Researcher: The target is a DUF1353 domain-containing protein from unclassified Caudoviricetes.

Target sequence: MSSYTKFNAKMSIQYDDDASAILGDDYWRIMETFQYDIGSEGSGKFVIVNKCFLTDGASIPRPVRWLIPRLGKHGQAAALHDKLCETYTIFQMVAGVATEVKITRKEIDHIFYEALKVSKVNPIIRGLIRVGVDGYRIVARPTKPNVKKEKRRLEQQCSLGQRD

Starting minibinder: MRVLFFLTRRQFRQFRRIDRAARRRGYEEAGFDVLWIAPYREDAEPDEPAYLVDFDFKSEDIMREMYRELRRRQ

Predicted structure:
């Protein structure tokens, strides 16, 4: 349990018409990298939601989505959850080097619930999200990422432009 | 082996030089690939990280060589 977790920055996003058309759903692009620290600020465990990442807010379960807007106080936590569901890893800093550590879907969902608290999401809304997300995990039993290669290509097209 | 590097602006410039050489030589021979690059802090001081590079290294030895090369100048 993470009682000292925090985001290091506000979320900046843009609706991406081209990516949305290609992927067949609404996508927003992260415009500025943000970091979410897990545990205490000095724990060495964290997640990066990097610039160019595409998020669709799918972390909000379909049965409750019509009650909860895709963007709101929960939006940054949802983007974080989307990132975690694509990697099934977090980073851990050891001797100046951040290496990936594998985590389970249950751990991913727990991080999400704590991030909702950090974002001061209404407890009733948090409860609805938790029921839907727990329900999905129990029924679907996800164990690995399921990310379209085209989404990764669109993200890399944006990200790797700085390589030159 | 997936490793995230926090680079100062100077280290990022050095990375770009190494990456250009690796592109000419071939990334398979160089033993690394880059998954994404992102600015980290626009207000970073010269001794603070300003960029992130998410590497996929063929081996720990290659990762440590990259680490040493980038730290050679700070």

Modeller: Every structure and binding effect described here is a computed prediction, not a measurement.

Researcher: The first step is L4→F. On the binder's first strand, L4 rests against target F46 and F91 and shares a backbone hydrogen bond with A98. Is a gain, a loss or no change predicted?

Modeller: A large loss. No reliable bound arrangement emerges, so I can only infer that the ring fits this hydrophobic site poorly.

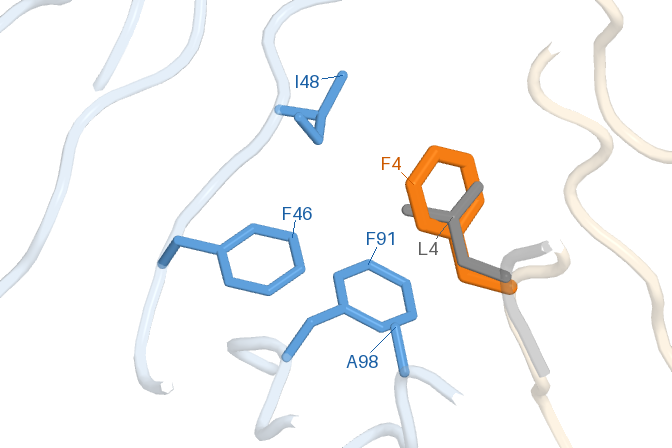
L4→F near target F46, I48, F91 and A98, with the old side chain gray, the new one orange and target residues blue. Only one of the repeated predictions is pictured each time, with dashes for its possible hydrogen bonds; only those that persist from model to model count as bonds in the text.

Researcher: V34, on the binder's second strand, touches target R163. Is V34→T a predicted upgrade over the working design?

Modeller: No, it's a sideways move. Threonine meets target L160 instead, and the binder's contacts around R163 reshuffle. Its similar shape probably makes it an adequate substitute, but valine stays.

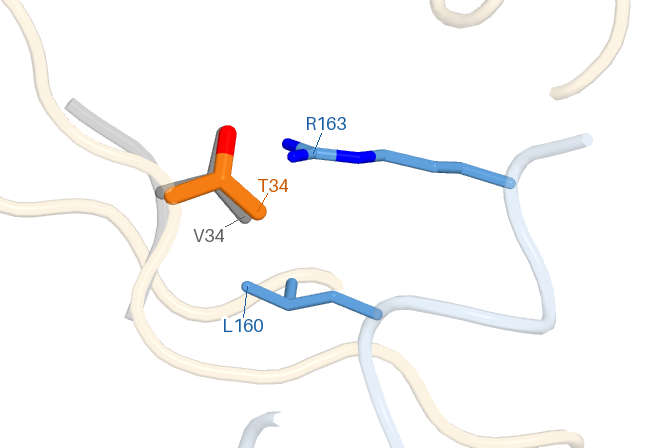
V34→T beside target L160 and R163.

Researcher: Binder loop residue E45 has no lasting contact with the target. With E45→R, would the modelled hold be firmer?

Modeller: No, about as firm as before. Arginine finds no partner either, which likely explains why reversing the charge matters so little.

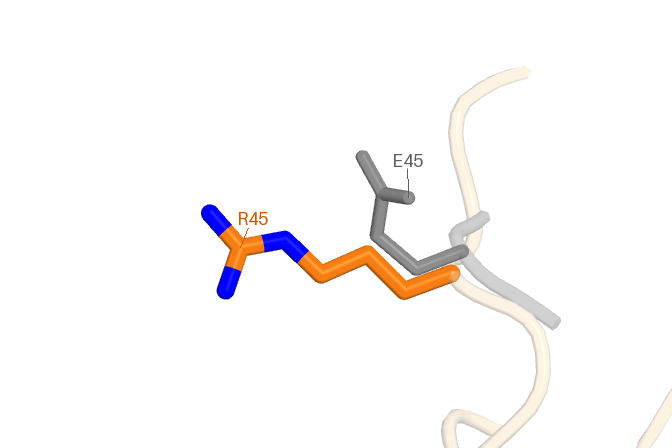
E45→R, with no target residue close enough to draw.

Researcher: Next come F6→V and L35→Y together. On the binder's strands, F6 lies against target F46 and M93, while L35 grazes Q156 and L160. Predicted gain, loss or no change?

Modeller: A large loss. Valine falls out of contact, tyrosine still only grazes, and binder R2 loses its salt bridge to target E100. Removing the ring's hydrophobic cover is a plausible cause, though either replacement could be responsible.

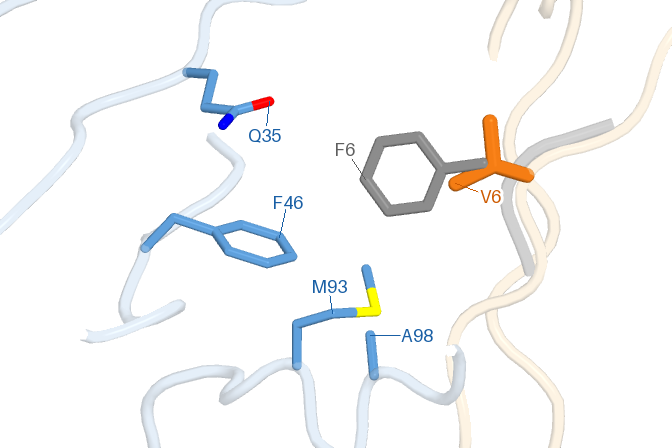
F6→V with target Q35, F46, M93 and A98.

Researcher: Now L4→Y with P39→K. Binder L4 sits against target F46 and F91; P39, on the second strand, touches target K51 and Q162 and hydrogen-bonds to T33 through its backbone. Is the pair a predicted upgrade?

Modeller: No, it's a steep downgrade, without a dependable bound structure. Another ring at position 4 is suspect, but so is exchanging rigid proline for a positive charge near target K51.

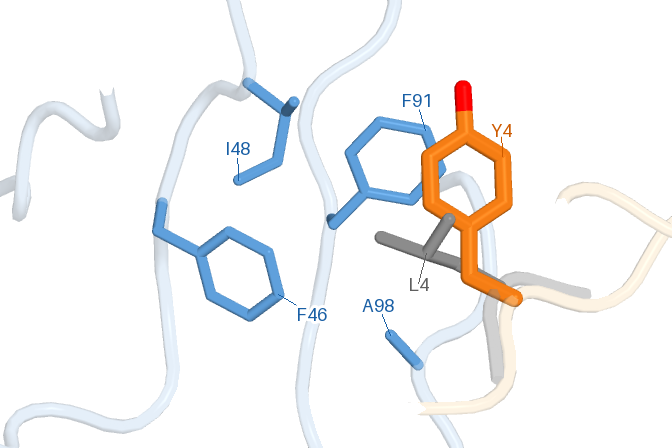
L4→Y among target F46, I48, F91 and A98.

Researcher: In the binder's first helix, R16 hydrogen-bonds to the backbone of target D164, and R17 has no steady partner. Would R16→Q with R17→A be expected to hold more firmly?

Modeller: No, about as firmly. Glutamine bonds to the backbone of target Q162 instead, and alanine stays out of contact. Neither arginine seems essential.

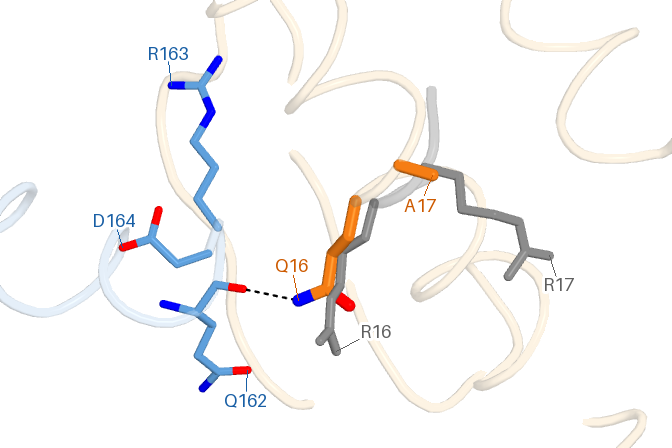
R16→Q and R17→A, with target Q162, R163 and D164.

Researcher: A38, on the binder's second strand, just brushes target T33, N50 and K51. What is predicted for A38→N: gain, loss or no change?

Modeller: A large loss. Asparagine hydrogen-bonds to the backbone of target K51, but binder V-shaped neighbour I37 loses its backbone bond to S159, and P39 leaves K51. The extra bulk probably nudges the strand out of place.

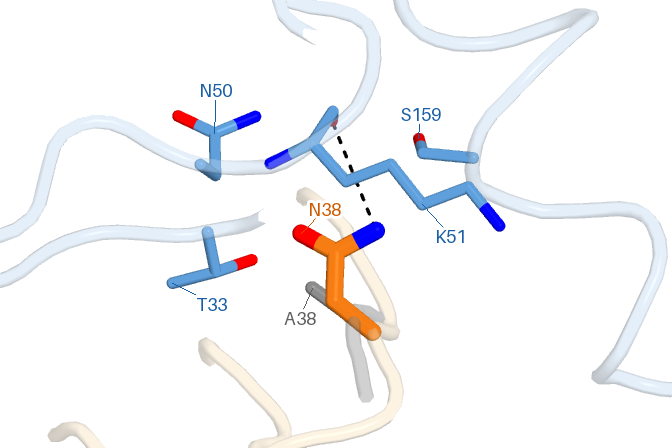
A38→N near target T33, N50, K51 and S159.

Researcher: Then F15→W with I37→V. F15, in the binder's first helix, makes no steady contact. Binder I37 touches target L160, Q162 and R163, with a backbone bond to S159. Is this a predicted upgrade?

Modeller: Yes, and both enter the working design. Tryptophan lies against target R163, and a broad aromatic ring suits arginine's flat, charged end. Valine gives up isoleucine's packing but makes backbone bonds to both S159 and Q162, perhaps letting the strand settle closer. The credit can't be divided between them.

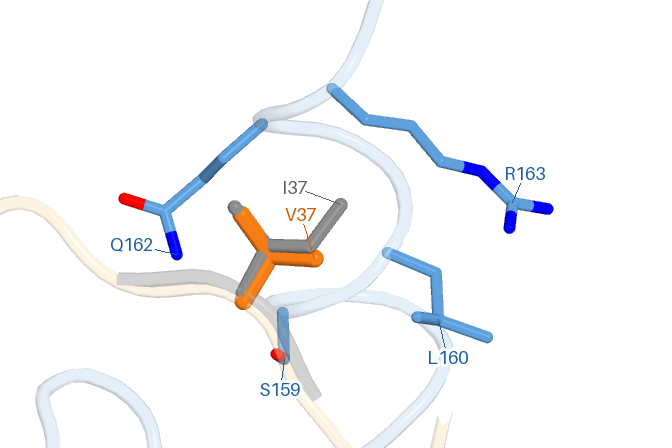
I37→V beside target S159, L160, Q162 and R163.

Researcher: V3, on the binder's first strand, now skims target V97, A98 and T99. Would V3→Q give a firmer modelled hold?

Modeller: No, a less firm one. Glutamine touches V97 and hydrogen-bonds to T99, but binder R2 loses its backbone bond with target E100. Valine favors strand geometry, which may matter more than an added side-chain bond.

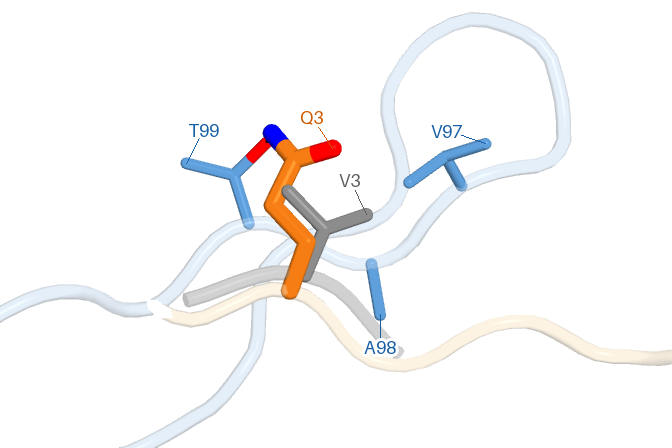
V3→Q alongside target V97, A98 and T99.

Researcher: Back to binder F6, against target F46 and M93. Does F6→Y bring a predicted gain, loss or no change?

Modeller: A loss. Tyrosine keeps F46 and hydrogen-bonds to target Q35, but leaves M93. Its hydroxyl may cost more to accommodate on this oily patch than the bond repays.

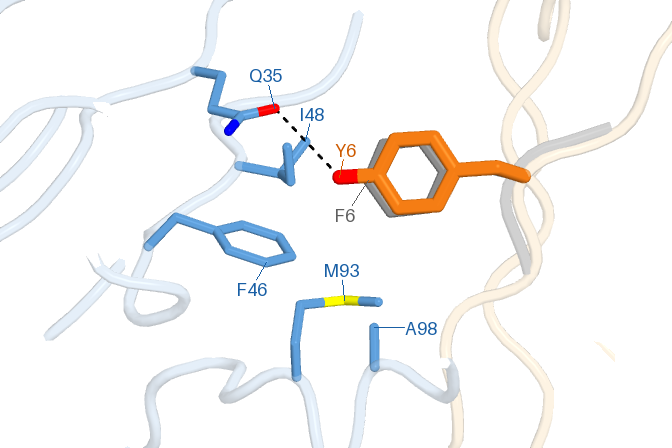
F6→Y with target Q35, F46, I48, M93 and A98.

Researcher: Binder loop residue Y40 hydrogen-bonds to target Q35. Is Y40→I a predicted upgrade?

Modeller: No, it's a downgrade. Isoleucine makes no lasting contact, presumably because it lacks both tyrosine's reach and its hydroxyl.

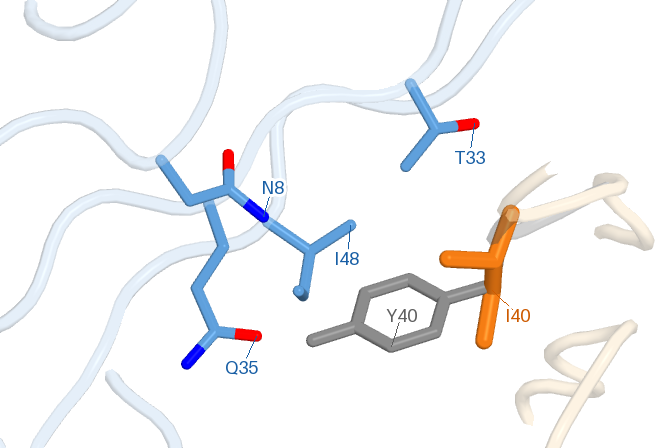
Y40→I near target N8, T33, Q35 and I48.

Researcher: D54, on the binder's third strand, only just reaches target F91. With D54→N, would the binder be expected to hold more firmly?

Modeller: Yes, more firmly, and it joins the working design. Asparagine hydrogen-bonds to target E100, while binder V3 gains contact with T99 and W36 with F91, although R2 loses its salt bridge to E100. The likely benefit is replacing a negative charge near glutamate with a neutral hydrogen-bond donor.

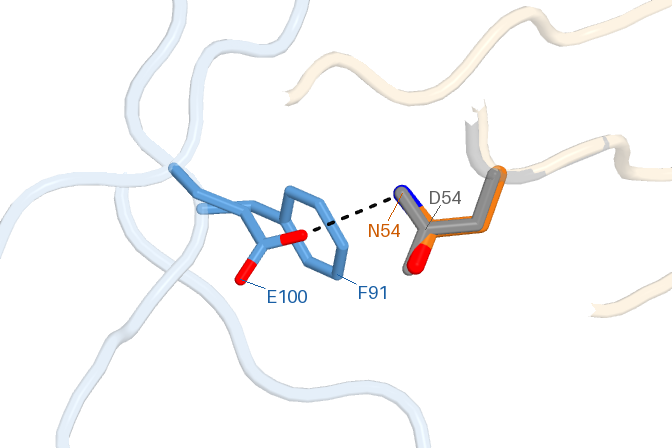
D54→N beside target F91 and E100.

Researcher: From that binder asparagine, bonded to target E100, we go to N54→H. Predicted gain, loss or no change?

Modeller: Essentially no change, so asparagine stays. Histidine keeps the bond and touches target F91, while binder W36 lets go of F91. This supports the idea that a donor without negative charge is what counts.

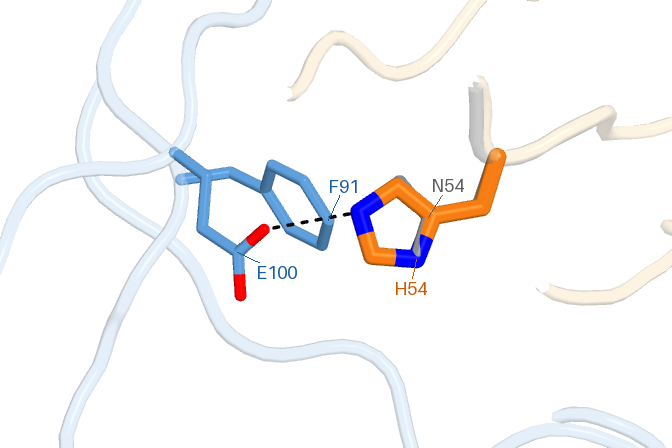
N54→H beside target F91 and E100.

Researcher: F12, in the binder's first helix, leans on target R163, and Y67, in the second, on target V97. Is F12→Y with Y67→V a predicted upgrade?

Modeller: No, it's a sideways move. The new tyrosine only skims target Q162 and R163, and valine loses V97. Both original contacts look dispensable, unless the replacements offset each other.

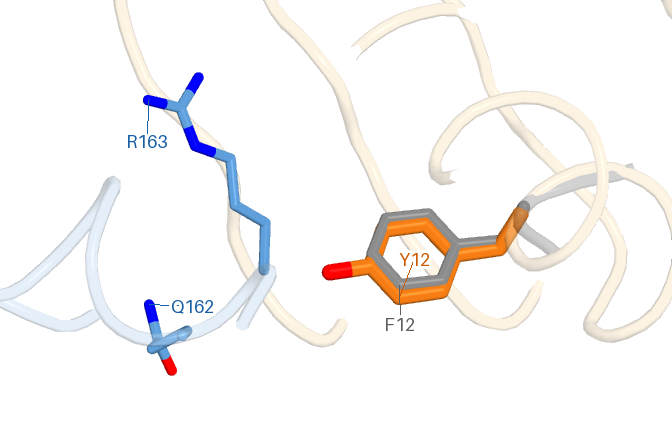
F12→Y near target Q162 and R163.

Researcher: Binder L4 still touches target F46 and F91 and pairs with A98. In the present working design, would L4→F be predicted to hold more firmly?

Modeller: No, far less firmly. This time the ring contacts target F46, I48, F91 and A98 and the backbone bond survives, but binder W36 loses F91. Contacts alone don't explain so large a drop; crowding would fit every ring tried here.

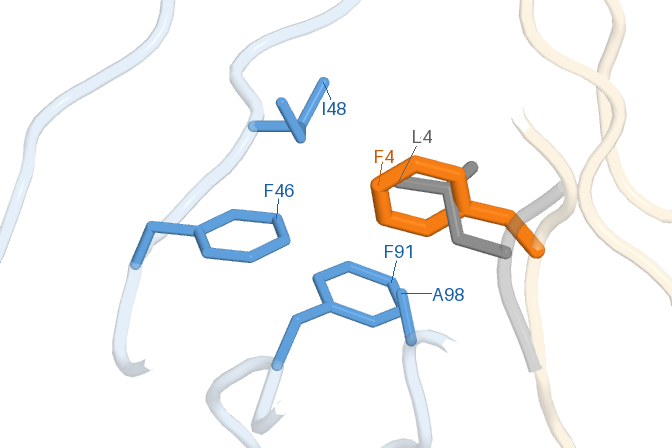
L4→F among target F46, I48, F91 and A98.

Researcher: Binder V37 makes backbone bonds to target S159 and Q162. For V37→Y, is the prediction gain, loss or no change?

Modeller: Loss. Tyrosine touches target L160 and R163 and bonds to R163's backbone, but the Q162 bond disappears, as does binder W15's contact with R163. The ring may intrude where tryptophan works well.

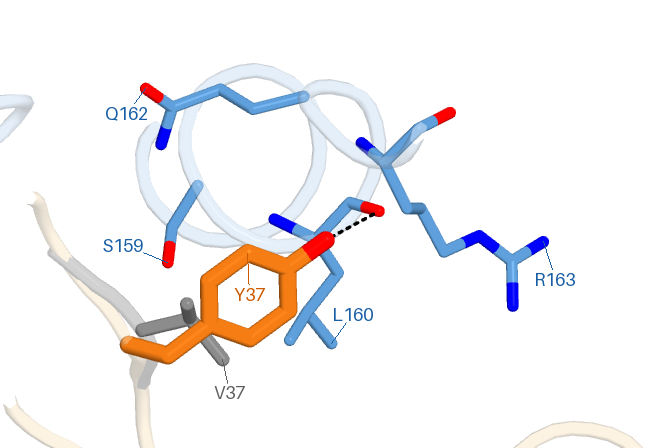
V37→Y with target S159, L160, Q162 and R163.

Researcher: Binder A38 lightly touches target T33, N50, K51 and Q162. Is A38→V a predicted upgrade?

Modeller: No, it's a downgrade. Valine presses against T33 and K51, while binder P39 loses its backbone bond to T33 and its contact with K51. As with asparagine, a larger side chain seems to displace its neighbour.

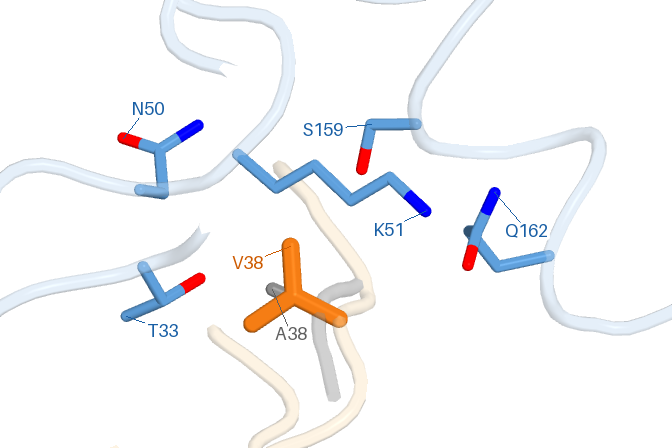
A38→V near target T33, N50, K51, S159 and Q162.

Researcher: Binder V37 bonds to target S159 and Q162, and N54 to target E100. Would restoring the starting residues, V37→I and N54→D, firm up the modelled hold?

Modeller: No, it loosens. Isoleucine keeps those backbone bonds and adds contact with target L160 and R163, but aspartate loses the E100 bond. The earlier steps at position 54 point to aspartate, though isoleucine's share isn't isolated.

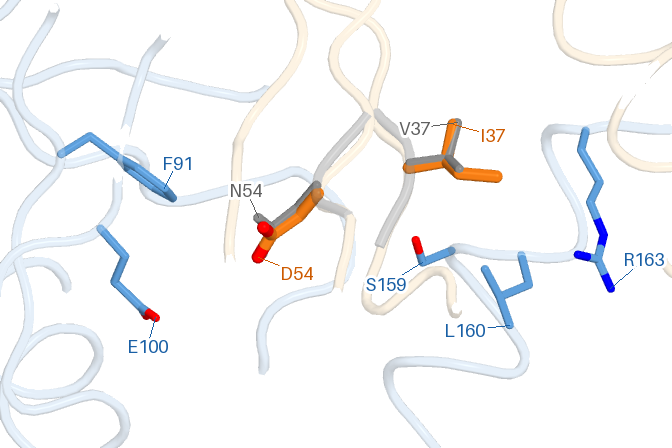
V37→I and N54→D, with target F91, E100, S159, L160 and R163.

Researcher: Which design comes out best overall?

Modeller: The one carrying F15→W, I37→V and D54→N. It is predicted to bind far better than the start, with a confidently modelled interface.

Final minibinder: MRVLFFLTRRQFRQWRRIDRAARRRGYEEAGFDVLWVAPYREDAEPDEPAYLVNFDFKSEDIMREMYRELRRRQ

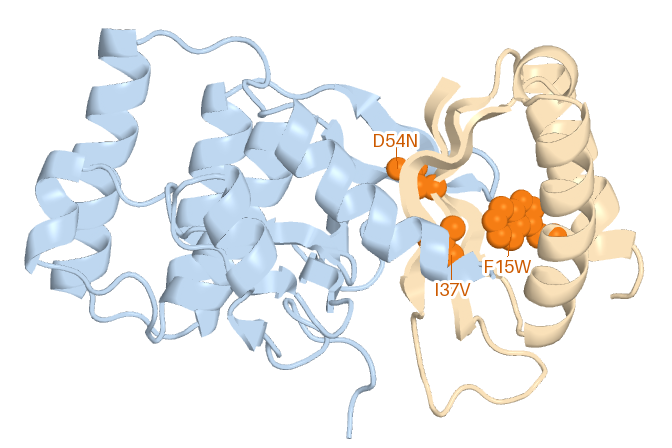
The final complex, with the target pale blue, the binder pale orange and side chains that differ from the start as orange spheres.

Researcher: What does this target want from a binder?

Modeller: The predictions favor a first strand paired with target A98 and E100, with valine at binder position 3 and with leucine at 4 and phenylalanine at 6 covering the hydrophobic patch around target F46 and F91. Near target E100, binder position 54 does best with a donor such as asparagine or histidine.

On the second strand, they favor keeping binder W36 against target I48, N50 and F91, a small alanine at 38, and the backbone bonds of V37 and P39. Just beyond, binder Y40 supplies a hydroxyl to target Q35. Target R163 is met by a salt bridge from binder D19 and by W15, whose predicted benefit came together with V37.

They disfavor rings at binder position 4, tyrosine at 6 or 37, extra bulk at 38 and a negative charge at 54. New side-chain contacts repeatedly fail to pay when existing backbone bonds are lost.